Client: The target is adenosylmethionine decarboxylase from Pseudomonadota: MHGVHLTADLSGCRDPANLLRDGAALAALCEQSARDAGLRVVARQFHAFAPDGDGGHTGVLLLAESHLAVHTWPELRAVTLDVFVCNRASDNTAKAQALLDALVARFEAARVARQRLQRALVP

The starting minibinder is: NNSHLSGAERAEAEERERLNQELLQIIFQEFLIEADHLEHGVSEAGEARYASLREQFVAVAAKLQ

Co-folded model of the target and the binder:
Amino acid sequence: MHGVHLTADLSGCRDPANLLRDGAALAALCEQSARDAGLRVVARQFHAFAPDGDGGHTGVLLLAESHLAVHTWPELRAVTLDVFVCNRASDNTAKAQALLDALVARFEAARVARQRLQRALVP
Amino acid sequence: NNSHLSGAERAEAEERERLNQELLQIIFQEFLIEADHLEHGVSEAGEARYASLREQFVAVAAKLQ
């Protein structure tokens, strides 16, 4: 089983939409961005680290043959984004890149570090 | 007959949903470890837990084929 792992590490986020702290807005954005990129959302789970919602979040979207993960640290103005795709069809890789690009733009980060990794799931 | 297959289809859909929730939990736990490692540094315990979750992922994903 082979896959592609796309990452973006964001720092210095201006975050005009308050996505680092507002977990509901973050989840809604991730879901809509996935749909806009042509990816089908199967399930989701988002978790606030602070009980009062005054901290960051970890979220996962399970997509058809892929998934997206996001971590936010509002105190650091930082975000990490991970998109994993099964490499059965090149369309999913292009869709995953479009999803990642759309999300990155919304945080208005001062620095973005990106990687693309080949993955093999060895039994 | 669709009415009989519809009952079987509902049972299969419920099992598939259960397996998808298991996958989601495994992935979510993997990313909680990633967040901890980014914030506090990589640990041997975290690496071992991650490897175990990868094995669990493969096992559950095989059931969804």
């Amino acid at each position: 089983m082979h896959g592609v792992h796309l990452t973006a590490d964001l720092s210095g986020c201006r975050d005009p939409a308050n996505l680092l702290r507002d977990g509901a807005a973050l989840a809604a954005l991730c879901e809509q961005s996935a749909r806009d990129a042509g990816l089908r959302v199967v399930a989701r789970q988002f978790h606030a680290f602070a009980p009062d919602g005054d901290g960051g979040h970890t979220g996962v979207l399970l997509l058809a043959e892929s998934h997206l993960a996001v971590h936010t640290w509002p105190e650091l103005r930082a975000v990490t984004l991970d998109v994993f795709v099964c490499n059965r069809a090149s369309d999913n890789t292009a869709k995953a890149q479009a999803l990642l690009d759309a999300l990155v733009a919304r945080f208005e980060a001062a620095r973005v570090a990106r990687q693309r990794l080949q993955r093999a799931l060895v039994p | 007959n669709n009415s009989h297959l519809s009952g079987a289809e509902r049972a299969e859909a419920e099992e598939r949903e259960r397996l998808n929730q298991e996958l989601l939990q495994i992935i979510f736990q993997e990313f909680l470890i990633e967040a901890d490692h980014l914030e506090h540094g990589v640990s041997e315990a975290g690496e071992a837990r991650y490897a175990s979750l990868r094995e669990q992922f493969v096992a559950v994903a095989a059931k969804l084929q």

How does it sit?

Consultant: All structures and outcomes here are computed predictions, untested by experiment. The binder's first helix lies across the target's strands. At one end, binder Asn20, Leu24 and Ile27 cover a patch around target Val42, Val60 and Leu62. Midway, binder Phe28, Phe31 and Leu32 span target His47, Phe49, Thr58, Val60 and His71. Farther along, binder Ala35 meets target Phe49, and binder Leu38 meets target Trp73. Binder Gln25 and Glu34 hydrogen-bond to target Gln45 and His71, respectively.

Each trial swaps binder residues in the best design so far, called the reference.

Client: What does Ile27Tyr/Phe28Ile/Phe57Tyr do?

Consultant: Computed binding goes down. The variant has no reliable placement, so its contacts are unknown. Enlarging binder residue 27 beside target Val60 while removing the neighbouring ring may spoil the fit.

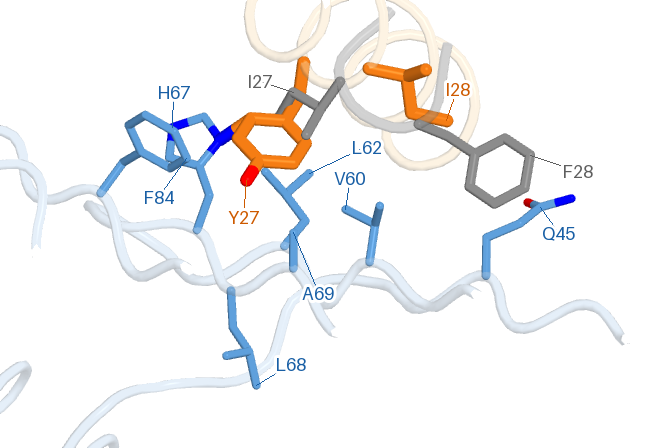
Phe28Ile and Ile27Tyr near target Gln45, Val60 and His67, with old side chains gray, new ones orange and target residues blue. Here and below, any dashes link polar atoms that lie close in one sampled model; some don't hold up in repeat predictions, and the text doesn't count them.

Client: And Phe28Pro/Glu34Met/Ala35Lys?

Consultant: This is expected to hurt, and the binder's position becomes uncertain. Proline tends to disrupt helices, and methionine cannot reproduce glutamate's hydrogen bond to target His71, but no single swap can be blamed.

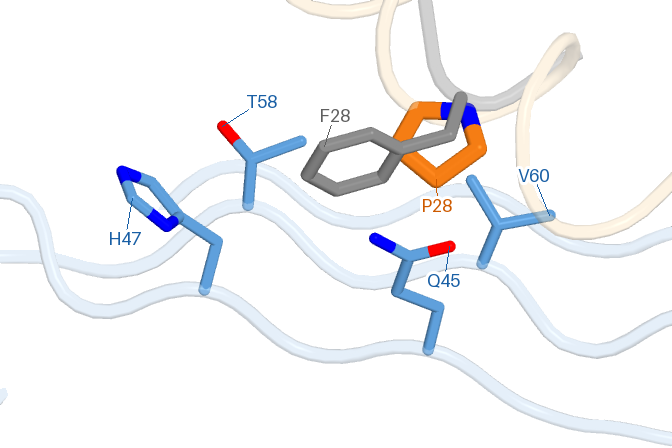
Phe28Pro laid onto the earlier pose, beside target Gln45, His47, Thr58 and Val60.

Client: What about Phe31Gly/Leu32Met?

Consultant: Computed binding goes up sharply, and this becomes the reference. Binder Phe31 reaches target Val60, Ala69, His71, Asp82 and Phe84, whereas glycine only grazes target Thr58 and His71. Binder Met32 keeps leucine's contacts with target Phe49 and Thr58 and adds His47, while binder Leu23 and Ile27 gain target Leu62. Perhaps the rigid ring, despite its contacts, keeps the helix from settling, though flexible methionine may also contribute.

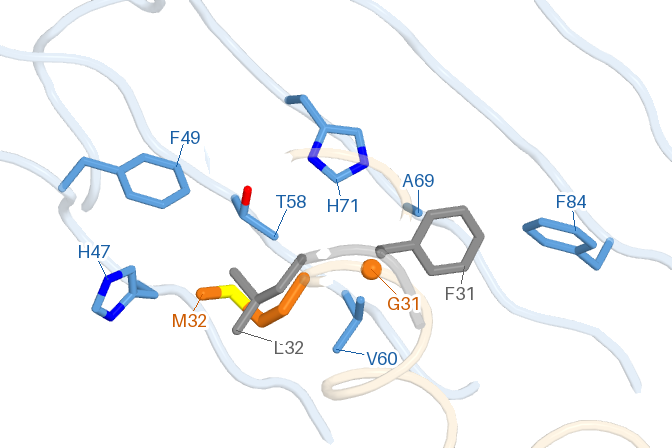
Phe31Gly and Leu32Met among target His47, Phe49, Thr58 and His71.

Client: How does Phe28Glu/Gly31Thr/Phe57His fare?

Consultant: It is far less likely to bind, by the model, with no dependable pose. In the reference, binder Phe28 covers target Gln45, His47 and Val60. Burying a charge there could be costly, although the other swaps may matter too.

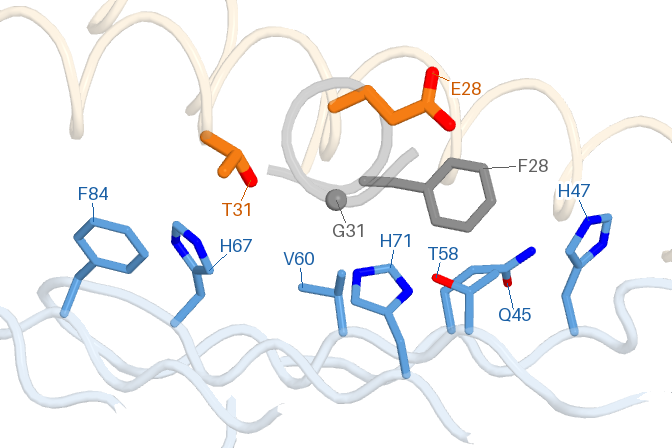
Phe28Glu and Gly31Thr near target Gln45, His47, Val60 and His71.

Client: What comes of Leu38Met/Glu39Arg?

Consultant: The pair is expected to help and is carried forward. Binder Met38 rests against target Trp73, as leucine does. Binder Glu39 hardly reaches that ring, but arginine lies against it and hydrogen-bonds to the backbone of target Gly55. Its long chain and flat, hydrogen-donating tip plausibly suit both partners, though its effect is not isolated.

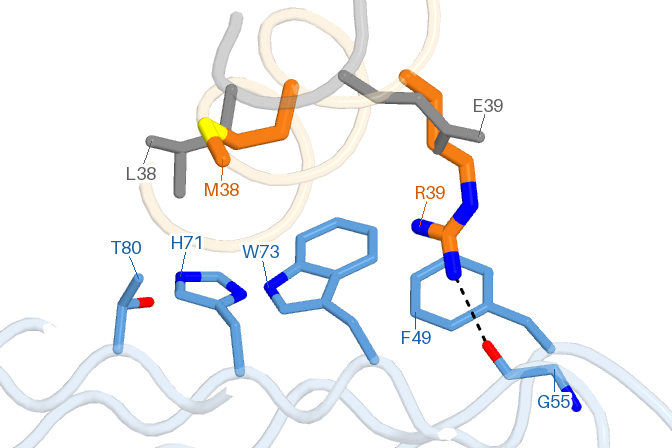
Glu39Arg and Leu38Met beside target Phe49, Gly55 and Trp73.

Client: And Phe28His/Glu34Ile?

Consultant: Computed binding drops steeply, and the model cannot place the binder with confidence. Histidine offers target Val60 a smaller, more polar ring, and isoleucine's side chain cannot hydrogen-bond to target His71. Either could be responsible.

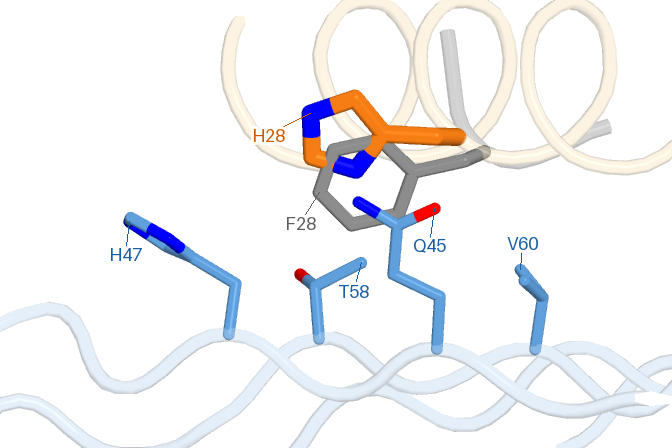
Phe28His laid onto the earlier pose, with target Gln45, His47, Thr58 and Val60.

Client: What happens with Ile27Phe/Phe57His?

Consultant: This is expected to be a much weaker binder. Binder residue 27 keeps target Val60 and His67 but trades Leu62 for Leu68 and Ala69. On the second helix, binder residue 57 nearly loses target His67, and binder Arg54 comes near the similarly charged target Arg119. The new ring may be too bulky, but the second helix could share the blame.

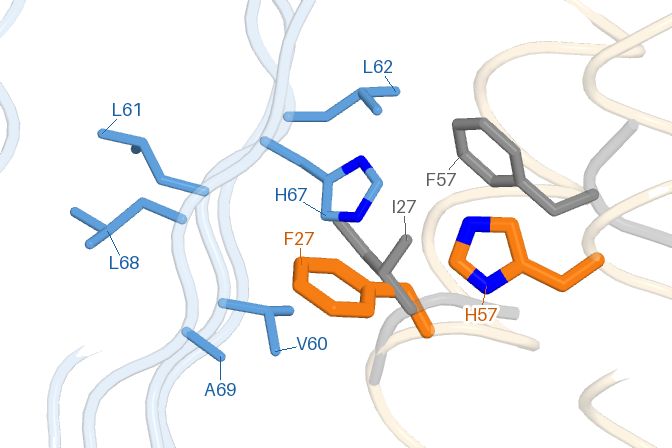
Ile27Phe and Phe57His around target Val60, Leu62, His67 and Ala69.

Client: How about Leu23Tyr/Met32Ile/Arg54Met?

Consultant: Computed binding goes down a long way. Binder Tyr23 adds a hydrogen bond to target His67, binder Ile32 keeps methionine's partners, and binder residue 54 stays peripheral, so the local contacts explain little. Elsewhere, binder Asn20 loses target Val42 and binder Ile27 loses target Leu62, suggesting a looser fit at that end.

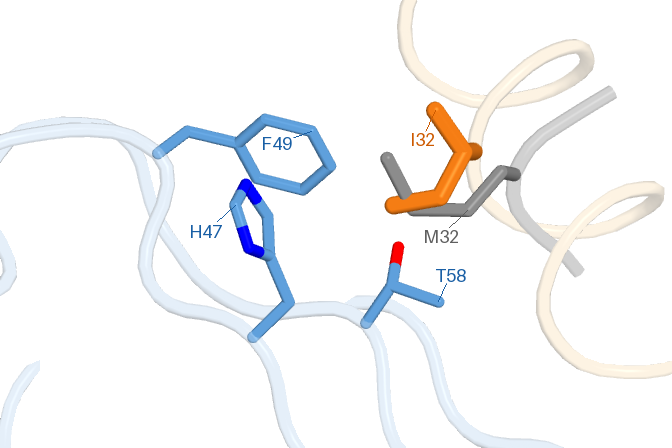
Met32Ile against target His47, Phe49 and Thr58.

Client: What does Asn20Ser/Leu24Ile/Ala35Gly give?

Consultant: A design much less likely to bind, by the model. The pose shifts: binder residue 20 loses target Val42, binder residue 24 loses target Ala43 and Arg44, and binder residue 35 leaves target Phe49. The hydrogen bond to target Gln45 also disappears. Side chains with less reach probably loosen both ends, and glycine may destabilize the helix.

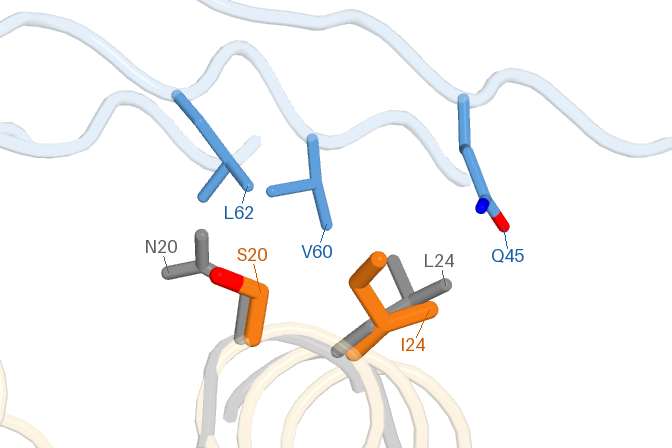
Leu24Ile and Asn20Ser near target Gln45, Val60 and Leu62, with the old binder laid onto the new pose.

Client: And Ile27Leu/Gly31Ala/Phe57Glu?

Consultant: Computed binding goes up, making this the reference. The contacts do not show why. Binder Leu27 keeps target Val60 and His67, while target Leu62 passes to binder Leu24. Binder Ala31 only brushes the surface, and binder Glu57 gives up most contact with target His67. Leucine and alanine favor helices more than the residues they replace, so a steadier helix is one possibility.

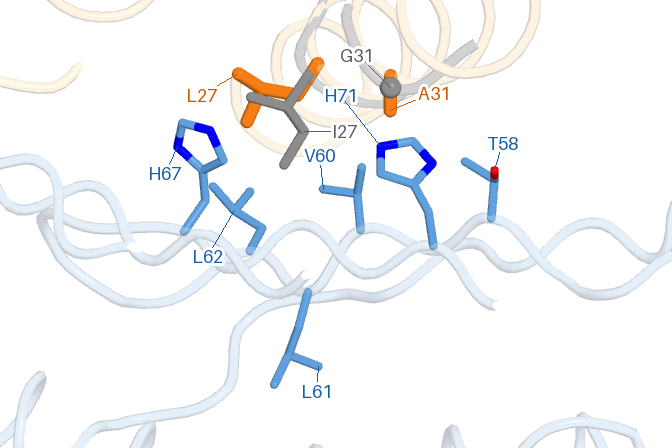
Ile27Leu and Gly31Ala by target Thr58, Val60, His67 and His71.

Client: What is the effect of Leu27Gly/Glu57Pro?

Consultant: It is expected to hurt badly. Glycine removes the side chain covering target Val60 and His67, likely leaving a gap. Binder Pro57 makes no lasting target contact and may distort the second helix.

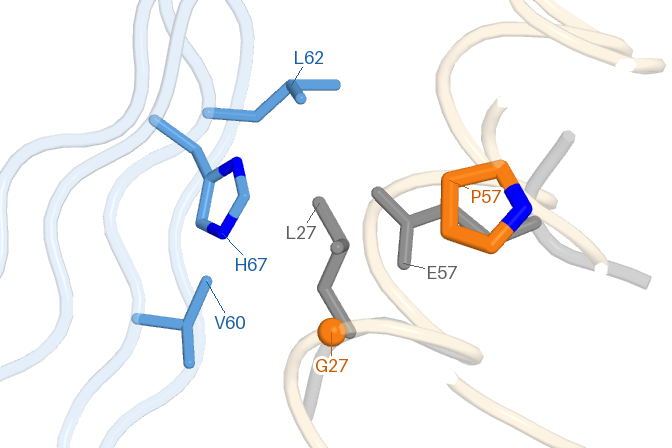
Leu27Gly and Glu57Pro with target Val60, Leu62 and His67.

Client: How does Ser6Thr/Ala31Glu compare?

Consultant: Computed binding is about level, so the reference stays. Binder residue 6 remains off the interface. Binder Glu31 reaches target Val60 and Ala69 and hydrogen-bonds to target His71, but binder Glu34 loses its own bond to that histidine. One bond may simply replace the other.

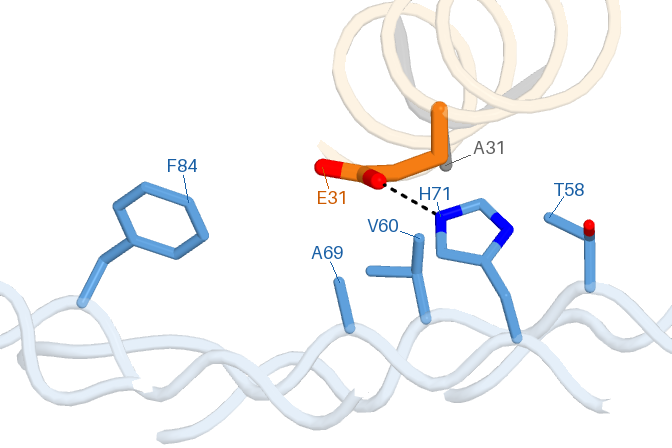
Ala31Glu beside target Val60, Ala69 and His71.

Client: What about Gln25Ser/Leu27Ser?

Consultant: That is expected to be a weaker binder. Binder Ser25 lacks the hydrogen bond to target Gln45, and binder Ser27 only skims target Val60 and His67. Serine seems too short for either job.

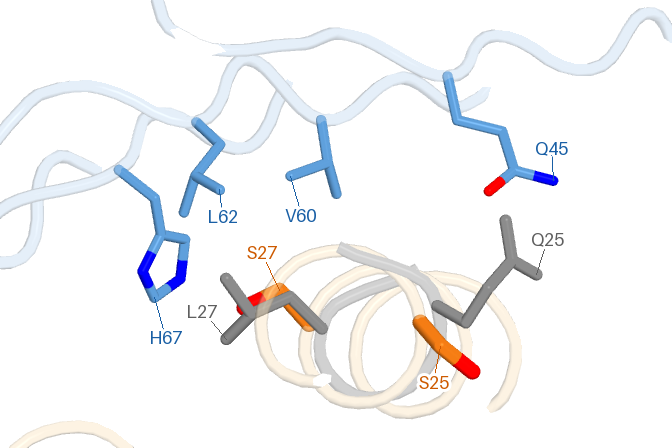
Leu27Ser and Gln25Ser near target Gln45, Val60 and His67.

Client: And Leu24Tyr/Leu27Ser?

Consultant: Computed binding falls heavily, and no trustworthy pose emerges. The previous trial shares Leu27Ser and loses less, which casts suspicion on tyrosine. Binder Leu24 nestles among target Ala43, Arg44, Gln45, Val60 and Leu62, where a large ring with a polar tip may not fit.

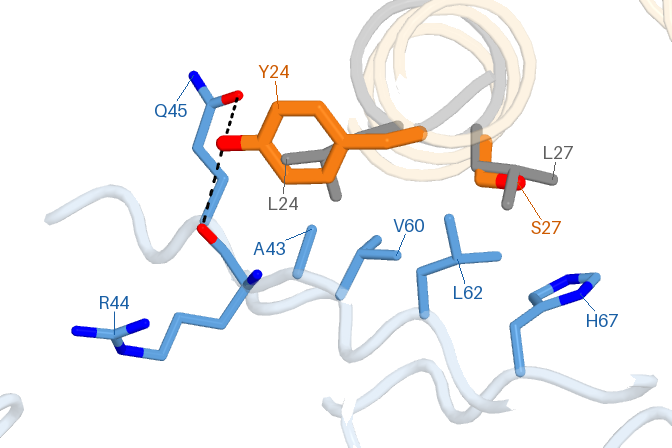
Leu24Tyr and Leu27Ser with target Ala43, Gln45, Val60 and Leu62.

Client: What does Leu24Phe/Ala35Gly do?

Consultant: By the model, it is far less likely to bind. Binder Phe24 keeps leucine's partners, but binder Leu27 loses target Val60 and binder Gly35 loses target Phe49. The ring may displace its neighbour, or glycine may be the problem, since both trials containing Ala35Gly fare very poorly.

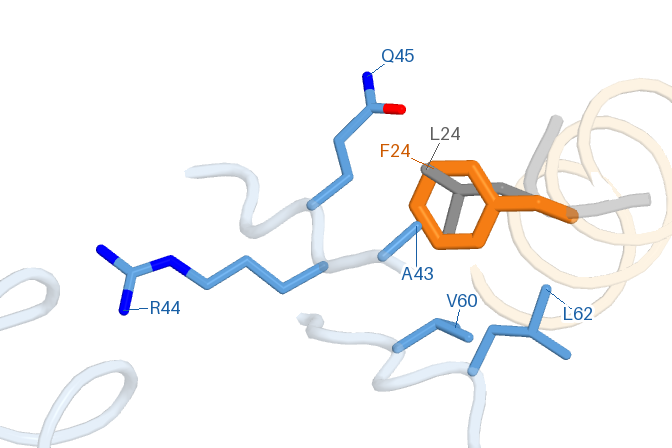
Leu24Phe among target Ala43, Arg44, Gln45, Val60 and Leu62.

Client: How about Leu23Phe/Arg54Ala?

Consultant: Computed binding hardly moves, and the reference stands. Binder Phe23 meets target Leu62 just as leucine does. Binder Ala54 removes a positive charge near target Arg119, so that repulsion seems minor, unless the swaps offset each other.

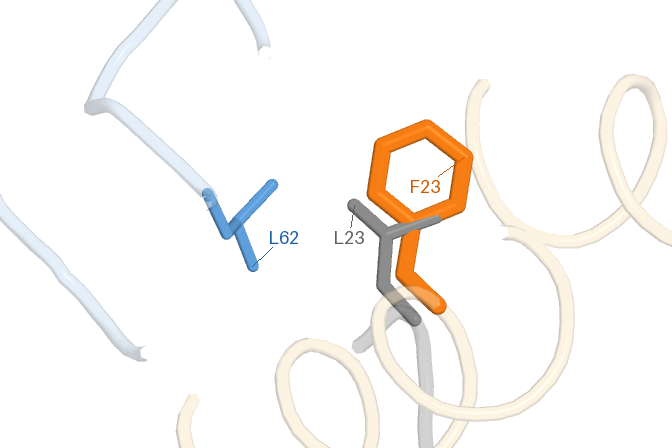
Leu23Phe next to target Leu62.

Client: What comes of Phe28Val/Glu34Ile/Ala35Ile?

Consultant: These swaps are expected to hurt greatly. Binder Val28 touches target Gln45 and Val60 but misses His47, and binder Ile34 forfeits the hydrogen bond to target His71. Binder Ile35 adds target His71 and Trp73, yet binder Arg39 loses its bond to target Gly55. The extra hydrophobic contact apparently cannot repay those losses.

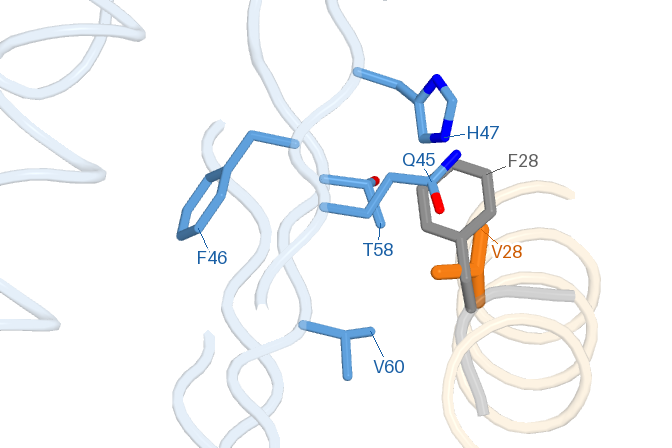
Phe28Val near target Gln45, His47 and Val60.

Client: And Leu27Ile/Arg49Glu?

Consultant: Computed binding is essentially unchanged, so neither swap is kept. Binder Ile27 holds target Val60 and His67 and regains Leu62, while binder residue 49 has no steady contact either way. Leucine and isoleucine look interchangeable here, hinting that the earlier gain owes more to Gly31Ala or Phe57Glu.

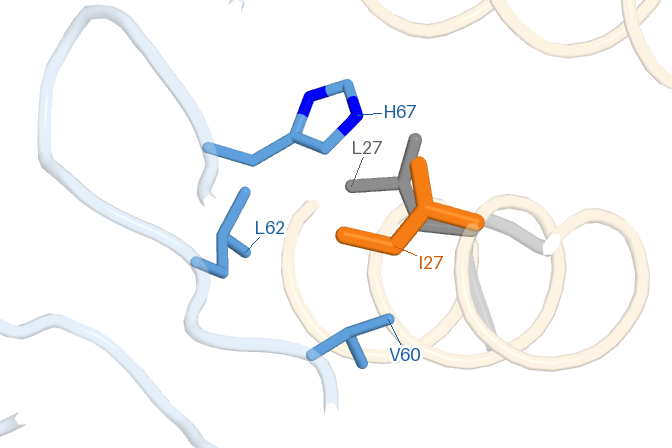
Leu27Ile beside target Val60, Leu62 and His67.

Client: Which design is best overall?

Consultant: The one carrying Ile27Leu/Phe31Ala/Leu32Met/Leu38Met/Glu39Arg/Phe57Glu relative to the start. It is expected to be a much stronger binder, and its interface is confidently predicted. Its sequence is: NNSHLSGAERAEAEERERLNQELLQILFQEAMIEADHMRHGVSEAGEARYASLREQEVAVAAKLQ

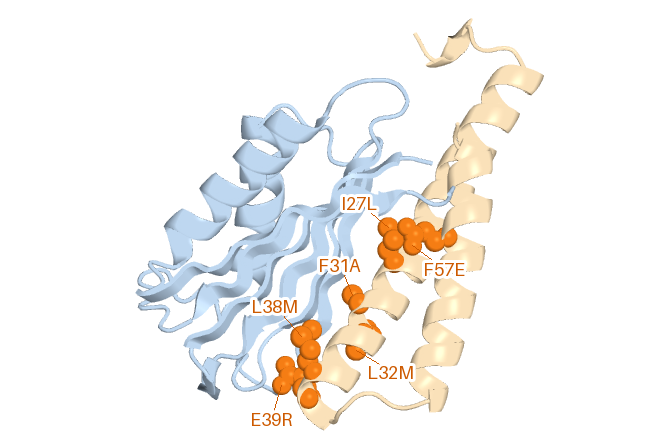
The whole final complex, with the target pale blue, the binder pale orange and side chains that differ from the start as orange spheres.

Client: So what does this target want from a binder?

Consultant: The predictions favor a stable helix laying a mostly hydrophobic face across the strands, though grouped swaps leave individual roles inferred. On the binder, that means Leu24 and leucine or isoleucine at 27 around target Val60, Phe28 against target Gln45 and His47, and Met32 and Ala35 by target Phe49. Binder position 31 suits a small residue and tolerates glutamate.

Around that core, they favor binder Asn20 by target Val42, binder Met38 and Arg39 against target Trp73, and hydrogen bonds from binder Gln25, Glu34 and Arg39 to target Gln45, His71 and Gly55, respectively.

In the binder, they argue against aromatic rings at 24, 27 and 31, replacing Phe28, shrinking 27 or 35, making 34 hydrophobic, and putting proline within either helix.